The target is an MmcQ/YjbR family DNA-binding protein from Alphaproteobacteria.

Target sequence: MNRHLLHQICAPLPGAEVSDPWGGHDAWKVGGKMFASVGARDLGVAVKTADADFARMMIEAGDAERAPYFHASWILLRWSAPETLIRDRVVISYDLIRSKLTKKVPAGMAERAP

Starting minibinder sequence: MKIVKELSFSIAFPDEDDNYYIVGLMLLKDEDGKIMARLRFESSETGKILEKLIDNPDDVEKTSLYKLIKKKMPKEARKDFLKEKEELKEKIKQ

Predicted structure:
């Protein structure tokens, strides 16, 4: 259910791949860069936001938590968060990470529909 | 030797360029009650996955692989890795 939801969201995304050592930790990546991570305790998903100020605002509003070990621009969304929020934030993280790849990686990755 | 029990955990973290690293530790118990460790390091920076089988879990931190991992690992992640290792050591003895 929890990490299964993430799989449902991420598997259709162009170029998305998962690294899952020993079934305990999912790291979703595009072009070798991570955009979503689920720890072994399966508490929720860590995703990148636009910047640290945006992440702090979400945390102060109670919509997200600090993502341990990650840059301040990343948040943790508990699986108890609204599913639409989780979906939107995962896709936004994917787009943010992918946009950096477009500047460094030649075309050939399918464009994600809006 | 036949492995009769295994327990594992992993920790993932990015760097400032959004490379990812995944550190995993598996404890393995054989039929005679001997406990070994397998340490795993995945790096998107190098594109490599490195593993080492370690005869005694107490020697994990002494390995060259762990020293390499430690260089990339945030302090918070290292603290949690060591805490999880000690917890796994107790659990696998049961």
């Amino acid at each position: 259910m929890n990490r299964h939801l993430l799989h449902q969201i991420c598997a259709p995304l162009p170029g998305a791949e998962v690294s899952d050592p020993w079934g305990g930790h999912d790291a979703w990546k595009v072009g070798g860069k991570m955009f979503a991570s689920v720890g072994a305790r399966d508490l929720g998903v860590a995703v990148k936001t636009a910047d640290a100020d945006f992440a702090r605002m979400m945390i102060e509003a109670g919509d997200a938590e600090r993502a341990p070990y990650f840059h301040a621009s990343w948040i943790l969304l508990r699986w108890s968060a609204p599913e639409t929020l989780i979906r939107d934030r995962v896709v936004i993280s994917y787009d943010l990470i992918r946009s950096k790849l477009t500047k460094k990686v030649p075309a050939g990755m399918a464009e994600r529909a809006p | 030797m036949k492995i009769v029990k295994e327990l594992s955990f992993s920790i993932a973290f990015p760097d400032e360029d959004d490379n990812y690293y995944i550190v995993g530790l598996m404890l393995l118990k054989d039929e005679d009650g001997k406990i070994m460790a397998r340490l795993r390091f995945e790096s998107s920076e190098t594109g490599k996955i490195l593993e080492k089988l370690i005869d005694n879990p107490d020697d994990v931190e002494k390995t060259s692989l762990y020293k390499l991992i430690k260089k990339k690992m945030p302090k918070e992640a290292r603290k949690d890795f060591l805490k999880e290792k000690e917890e796994l050591k107790e659990k696998i003895k049961q």

Nothing here is measured in a lab: the structures and the effect of every change are computed predictions.

Does the binder's Phe13Tyr variant outperform its parent, the starting design, at binding?

Prediction: No, they perform alike, and the parent stays. Phe13, on the binder's first strand, only grazes target Met34, Tyr69 and Phe70. Tyrosine still grazes Met34 and Tyr69, and its added hydroxyl finds no hydrogen bond partner on the target.

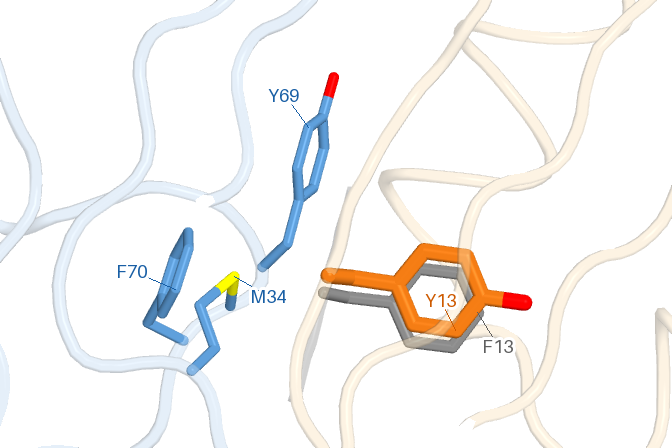
Phe13Tyr beside target Met34, Tyr69 and Phe70, with the old side chain in gray, the new one in orange and target residues in blue. These views use one predicted model apiece and draw its polar contacts as dashes; the text follows the consensus of the predictions, so the two can differ.

Where does the variant with Ile22Leu and Ile49Lys land relative to the parent?

Prediction: On par, so neither change is kept. On the second strand, Ile22 rests against target Pro21 and Ala27, while leucine rests against His25 instead, apparently an even trade. Position 49, on the fourth strand, has no lasting contact with the target in either form.

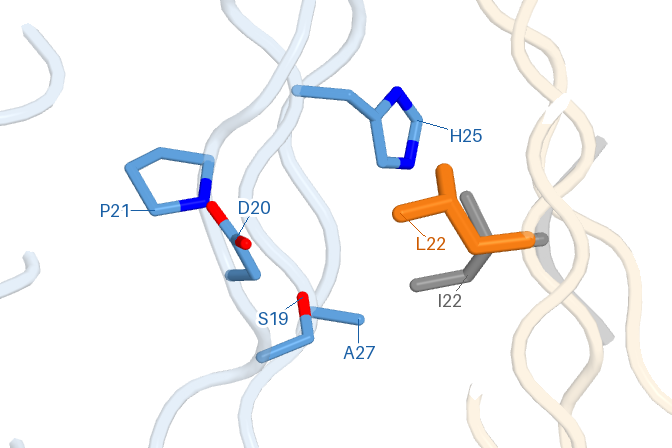
Ile22Leu with target Ser19, Asp20, Pro21, His25 and Ala27.

In the model, do Glu16Lys and Leu50Ile tighten or loosen the complex?

Prediction: Neither, and the parent stays. Glu16, in a binder loop, leans on target His71, and lysine makes a backbone hydrogen bond to the same residue, so charge seems to matter little here. Neither leucine nor isoleucine at position 50 steadily touches the target.

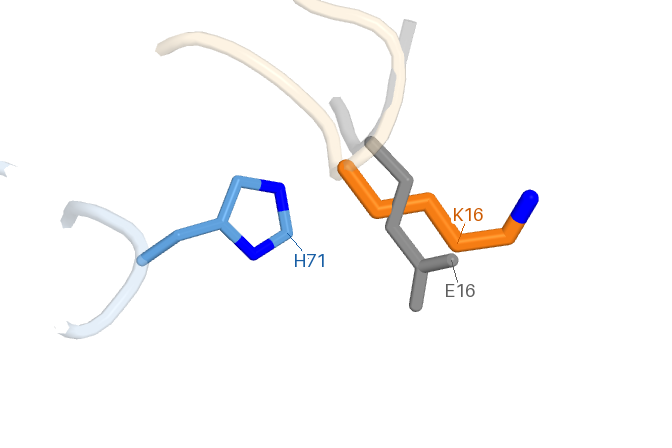
Glu16Lys beside target His71.

Does Ile49Lys on its own outperform the parent at binding?

Prediction: No, they perform alike, and the change is dropped. Swapping a hydrophobic side chain for a charged one is chemically drastic, but neither engages the target. Binder Ser10 loses some contact with target His25, as does binder Arg38 with target Trp22, at no evident cost.

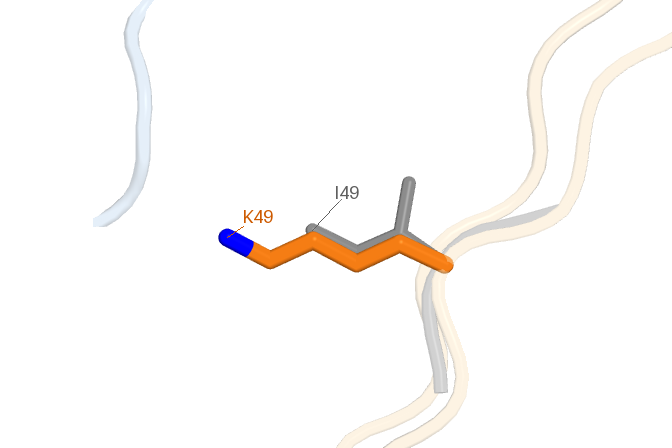
Ile49Lys, with no target residue near enough to draw.

Where does the variant with Ser8Ala and Met26Arg land relative to the parent?

Prediction: On par, so the parent stands. Ser8 on the first strand and Met26 on the second both lie against target Trp22. Alanine gives up that contact and just brushes target Gly23. Arginine keeps it, plausibly because its long side chain can lie along an aromatic ring much as methionine does.

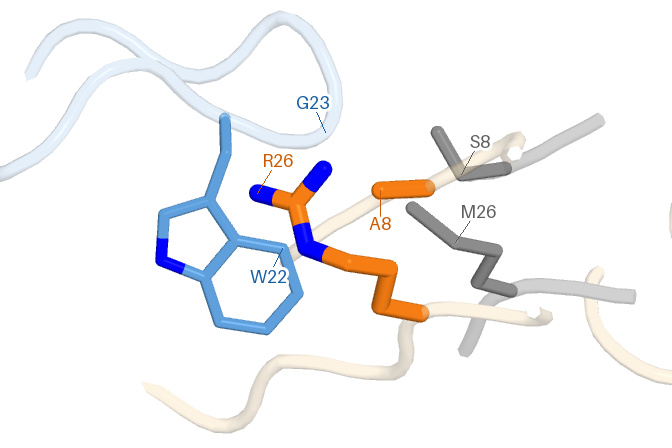
Ser8Ala and Met26Arg with target Trp22 and Gly23.

Do Pro14Val and Ala77Met tighten or loosen the modelled complex?

Prediction: They tighten it greatly, and this variant becomes the parent. Pro14, on the first strand, sits against target Met34, Phe70 and Trp74. Valine keeps the two aromatic contacts and adds backbone-to-backbone hydrogen bonds with target Tyr69 and His71. Proline lacks the backbone NH that strand pairing uses, whereas valine has one and is well suited to strands. Nearby, binder Ala12 and Phe13 settle against target Phe70 and Tyr69, respectively.

On the third helix, Met77 meets target Tyr69 as alanine does, with a larger side chain. The backbone pairing is an attractive explanation for the gain, but the two changes arrive together and neither can claim it alone.

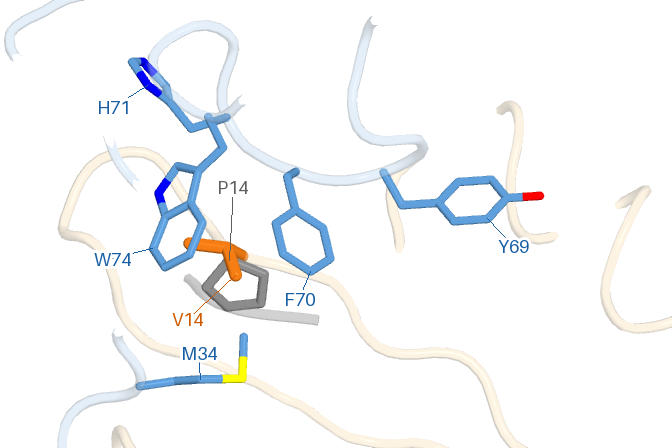
Pro14Val with target Met34, Tyr69, Phe70, His71 and Trp74.

Does the Ile11Met variant outperform this new parent at binding?

Prediction: No, they perform alike, and Ile11 stays. Both side chains reach from the first strand to target Tyr69, which suggests that a branched or an unbranched hydrophobic residue serves equally well.

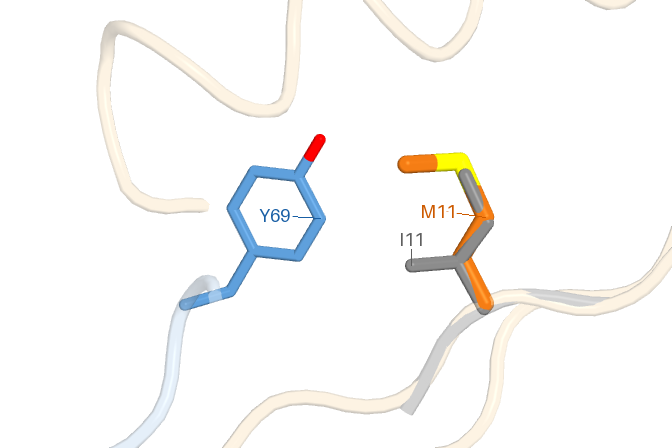
Ile11Met beside target Tyr69.

Where does the Ser44Asp variant land relative to the parent?

Prediction: Above it, and the change carries forward. In the parent, this loop serine only skims target Gly32. Aspartate forms a salt bridge with target Lys29, rests against Lys33 and hydrogen bonds to the backbone of Met34. Binder Tyr20 gives up its own hold on target Lys29, but a negative charge beside these lysines appears to more than compensate.

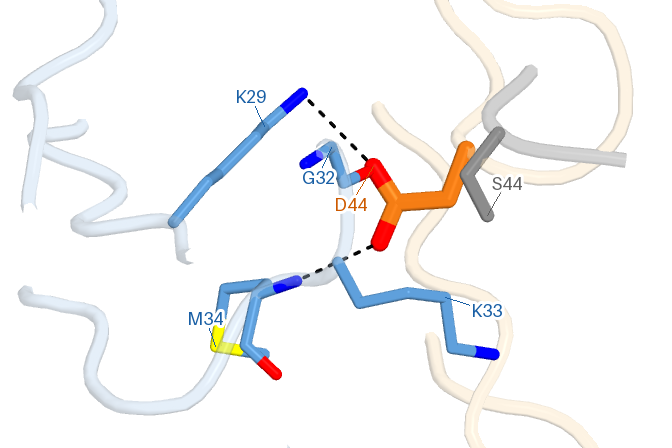
Ser44Asp with target Lys29, Gly32, Lys33 and Met34.

In the model, does Glu76Lys tighten or loosen the complex?

Prediction: It loosens the complex, so Glu76 stays. This third-helix glutamate lies against target Tyr69, which lysine hardly reaches. The backbone bond between binder Val14 and that same tyrosine also disappears, so the helix contact may help hold the target loop in position for pairing.

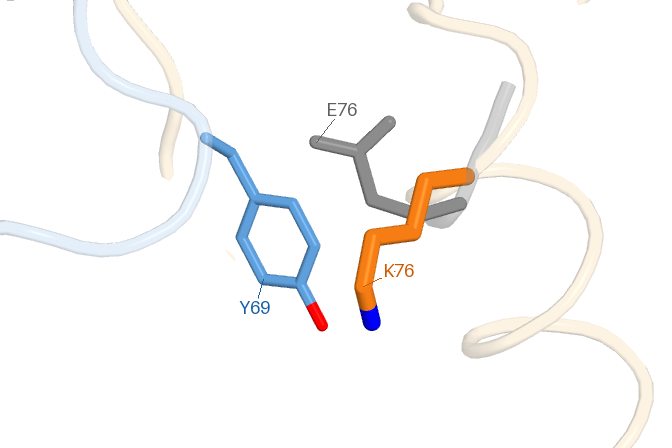
Glu76Lys beside target Tyr69.

Does the variant combining Arg40Leu with Glu76Lys outperform the parent at binding?

Prediction: No, it underperforms and is set aside. On the third strand, leucine keeps Arg40's contact with target Trp22. Lys76 has no lasting target contact, and binder Val14 again loses its backbone bond to target Tyr69. Since Glu76Lys is harmful alone, it could account for this result without any contribution from the leucine.

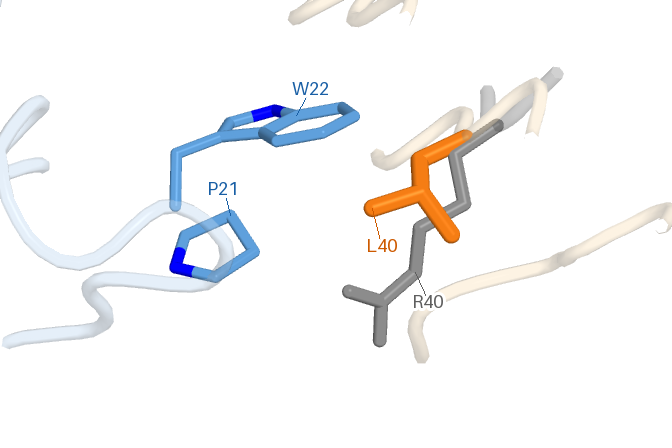
Arg40Leu with target Pro21 and Trp22.

Where does the variant with Ser10Gly and Asp44Asn land relative to the parent?

Prediction: Far below it, and both changes are discarded. Asparagine is close to aspartate in shape but neutral. It still touches target Lys33, yet loses the Lys29 salt bridge and the bond to the Met34 backbone. Glycine removes Ser10's hydrogen bond to target His25 and may make the first strand floppier, and binder Val14 loses its pairing with target Tyr69. The missing charge probably matters, though its share cannot be separated from the glycine's.

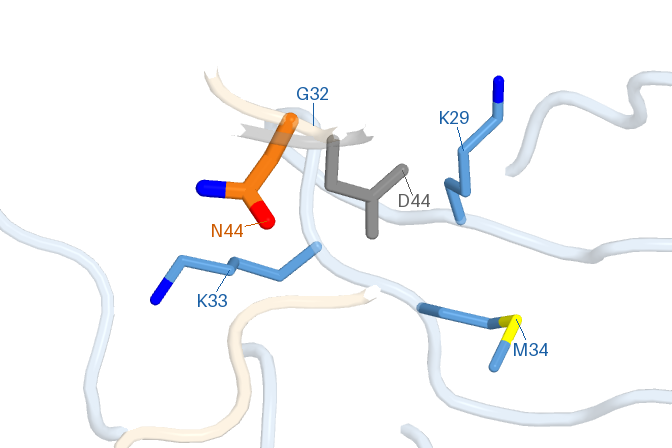
Asp44Asn with target Lys29, Gly32, Lys33 and Met34.

Do Ala12Phe and Arg40Lys tighten or loosen the modelled complex?

Prediction: They loosen it, and the parent stays. Ala12, on the first strand, touches the target only lightly, while phenylalanine presses against target His25, Met34, Ser37 and Phe70. Lys40 preserves the contact with target Trp22. Elsewhere, binder Asp18 and Tyr20 lose their packing against target Trp74 and Ser37, respectively. The bulky ring may crowd its neighbours, although the lysine could also be responsible.

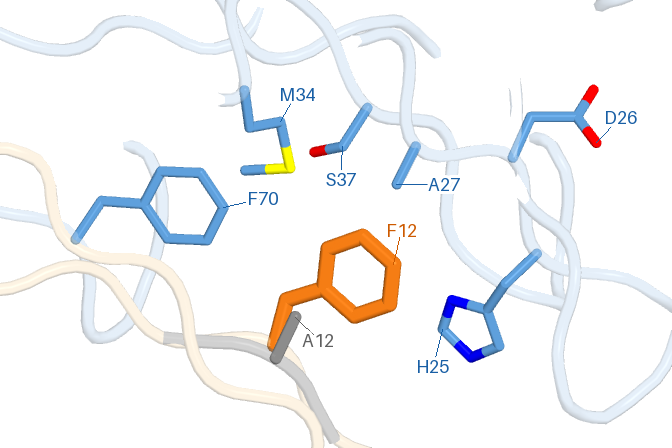
Ala12Phe with target His25, Asp26, Ala27, Met34, Ser37 and Phe70.

Does the Asp18Ser variant outperform the parent at binding?

Prediction: No, they perform alike, and Asp18 is retained. This second-strand aspartate forms salt bridges with target Lys48 and Lys100, hydrogen bonds with Lys33 and Trp74, and lies against Ile97. Serine keeps only glancing contacts. The contacts do not explain why losing so much costs so little.

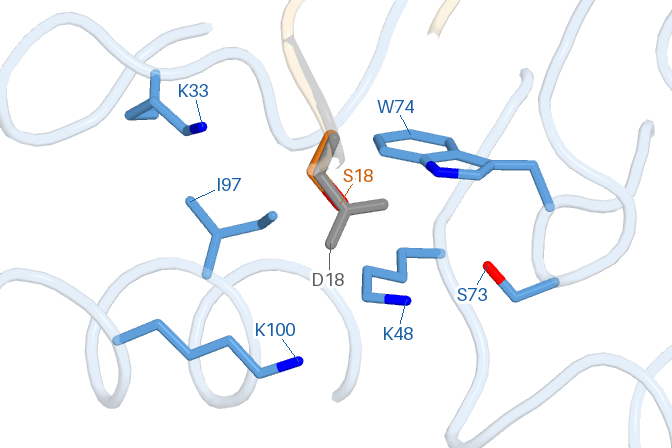
Asp18Ser with target Lys33, Lys48, Ser73, Trp74, Ile97 and Lys100.

Where does the variant with Gly24Tyr and Met77Phe land relative to the parent?

Prediction: On par, so neither change is adopted. Gly24, on the second strand, scarcely reaches target Trp22, while tyrosine lies against it. Phenylalanine takes over Met77's contact with target Tyr69. Both rings seem to be accommodated, with no net benefit as a pair.

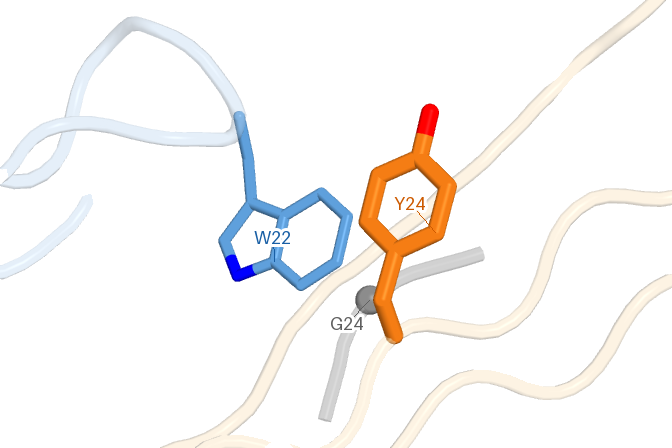
Gly24Tyr beside target Trp22.

In the model, do Asp17His and Arg40Leu tighten or loosen the complex?

Prediction: They loosen it, and the parent stands. Asp17, in a loop, makes a backbone hydrogen bond to target Lys33 that histidine loses, and an acid plausibly suits that lysine better. Leu40 touches target Pro21 as well as Trp22, but binder Val14 loses its backbone bond to target Tyr69. Either change could be at fault, since neither is tested alone.

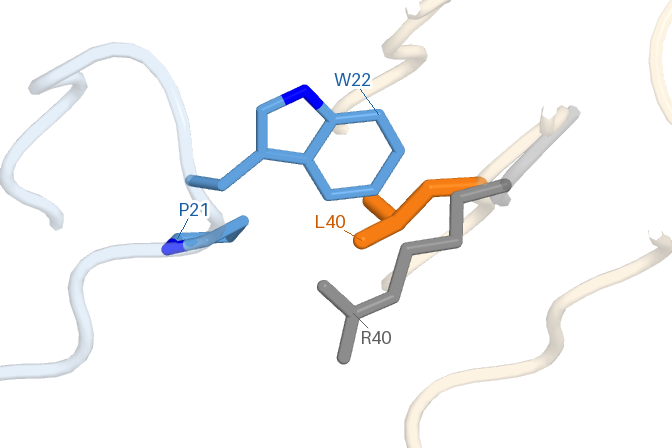
Arg40Leu beside target Pro21 and Trp22.

Does the variant with Phe41Leu and Glu42Tyr outperform the parent at binding?

Prediction: Yes, it outperforms and becomes the parent. On the third strand, Glu42 has a hydrogen bond to target Ser19 and a salt bridge with Lys29. Tyrosine instead lays its ring against target Pro21 and Trp22 while hydrogen bonding to Lys29, a good match for a patch that is part nonpolar and part charged. Position 41 only brushes target Trp22 before and after. The contacts point toward the tyrosine, but the gain belongs to the pair.

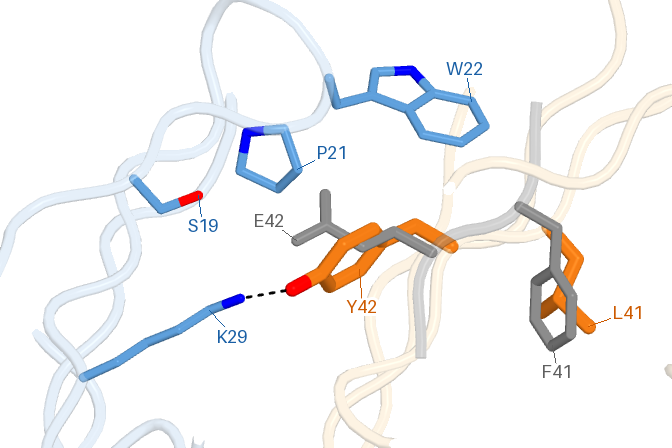
Phe41Leu and Glu42Tyr with target Ser19, Pro21, Trp22 and Lys29.

Where does the Ile22Lys variant land relative to this parent?

Prediction: On par, and Ile22 stays. Lysine retains the packing against target Trp22 and His25, and adds a salt bridge with Asp20 and hydrogen bonds to His25 and the backbones of Pro21 and Gly23. Meanwhile, binder Ser10 loses its bond to target His25, and binder Ala12 its packing against target Phe70. Those losses, and the cost of taking a charge out of water, may cancel the gains.

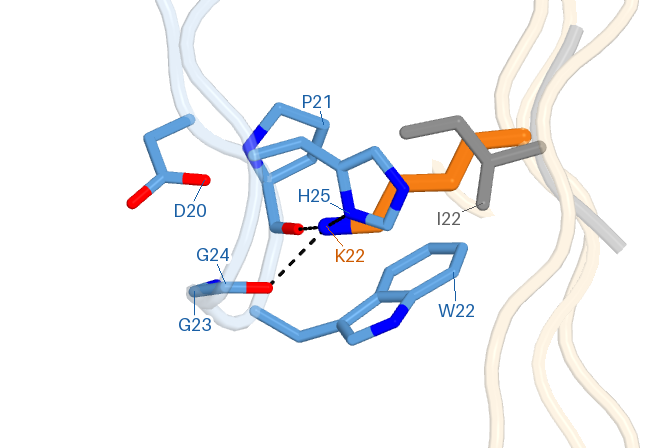
Ile22Lys with target Asp20, Pro21, Trp22, Gly23, Gly24 and His25.

Does Glu16Asp tighten or loosen the modelled complex?

Prediction: Neither, so Glu16 remains. The shorter acid rests on target His71 just as glutamate does. Together with the earlier lysine variant, this suggests a loop position that tolerates differences in both length and charge.

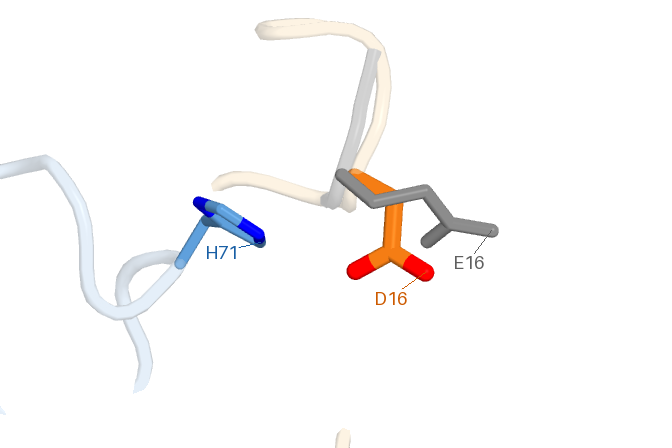
Glu16Asp beside target His71.

The best design overall carries Pro14Val, Phe41Leu, Glu42Tyr, Ser44Asp and Ala77Met. It is predicted to bind far better than the starting design, and its interface is modelled with confidence.

Final sequence: MKIVKELSFSIAFVDEDDNYYIVGLMLLKDEDGKIMARLRLYSDETGKILEKLIDNPDDVEKTSLYKLIKKKMPKEMRKDFLKEKEELKEKIKQ

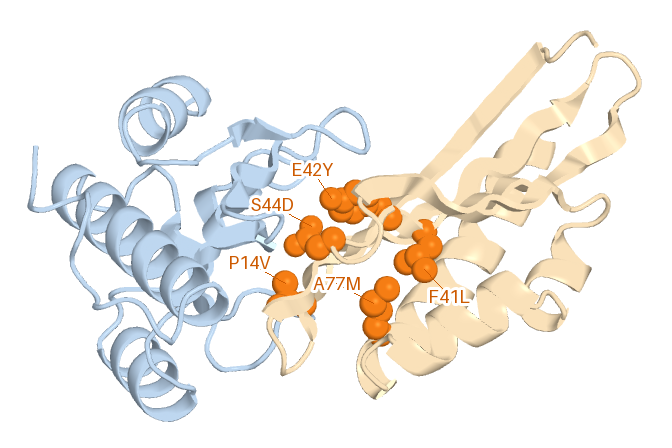
The whole final complex, with the target in pale blue, the binder in pale orange and the side chains that differ from the start as orange spheres.

So what does this target want from a binder? The predictions favor a strand that pairs its backbone with target Tyr69 and His71, with a hydrophobic strand former such as valine at binder position 14 resting on target Phe70 and Trp74. They also favor surrounding target Tyr69, here with hydrophobic side chains at binder positions 11, 13 and 77, plus Glu76 and Asp80. Val14 and Met77 are supported as a pair, and most of the variants that fall below their parent lose the backbone bond from Val14 to that tyrosine.

Around target Lys29, the predictions favor aspartate at binder position 44, the only gain traced to a single change. They also favor tyrosine at binder position 42, introduced alongside Leu41, which offers a ring to target Pro21 and Trp22 and a hydrogen bond to Lys29.

The clearest thing to avoid in the binder is lysine at position 76. The predictions also disfavor Ser10Gly with Asp44Asn, Ala12Phe with Arg40Lys, and Asp17His with Arg40Leu, so the cautious choice is to keep Ser10, a small residue at 12, Asp17, Arg40 and the charge at 44. Binder positions 16, 18 and 22 accept the substitutions tried, and at the last two, even removing or adding salt bridges leaves predicted binding about the same.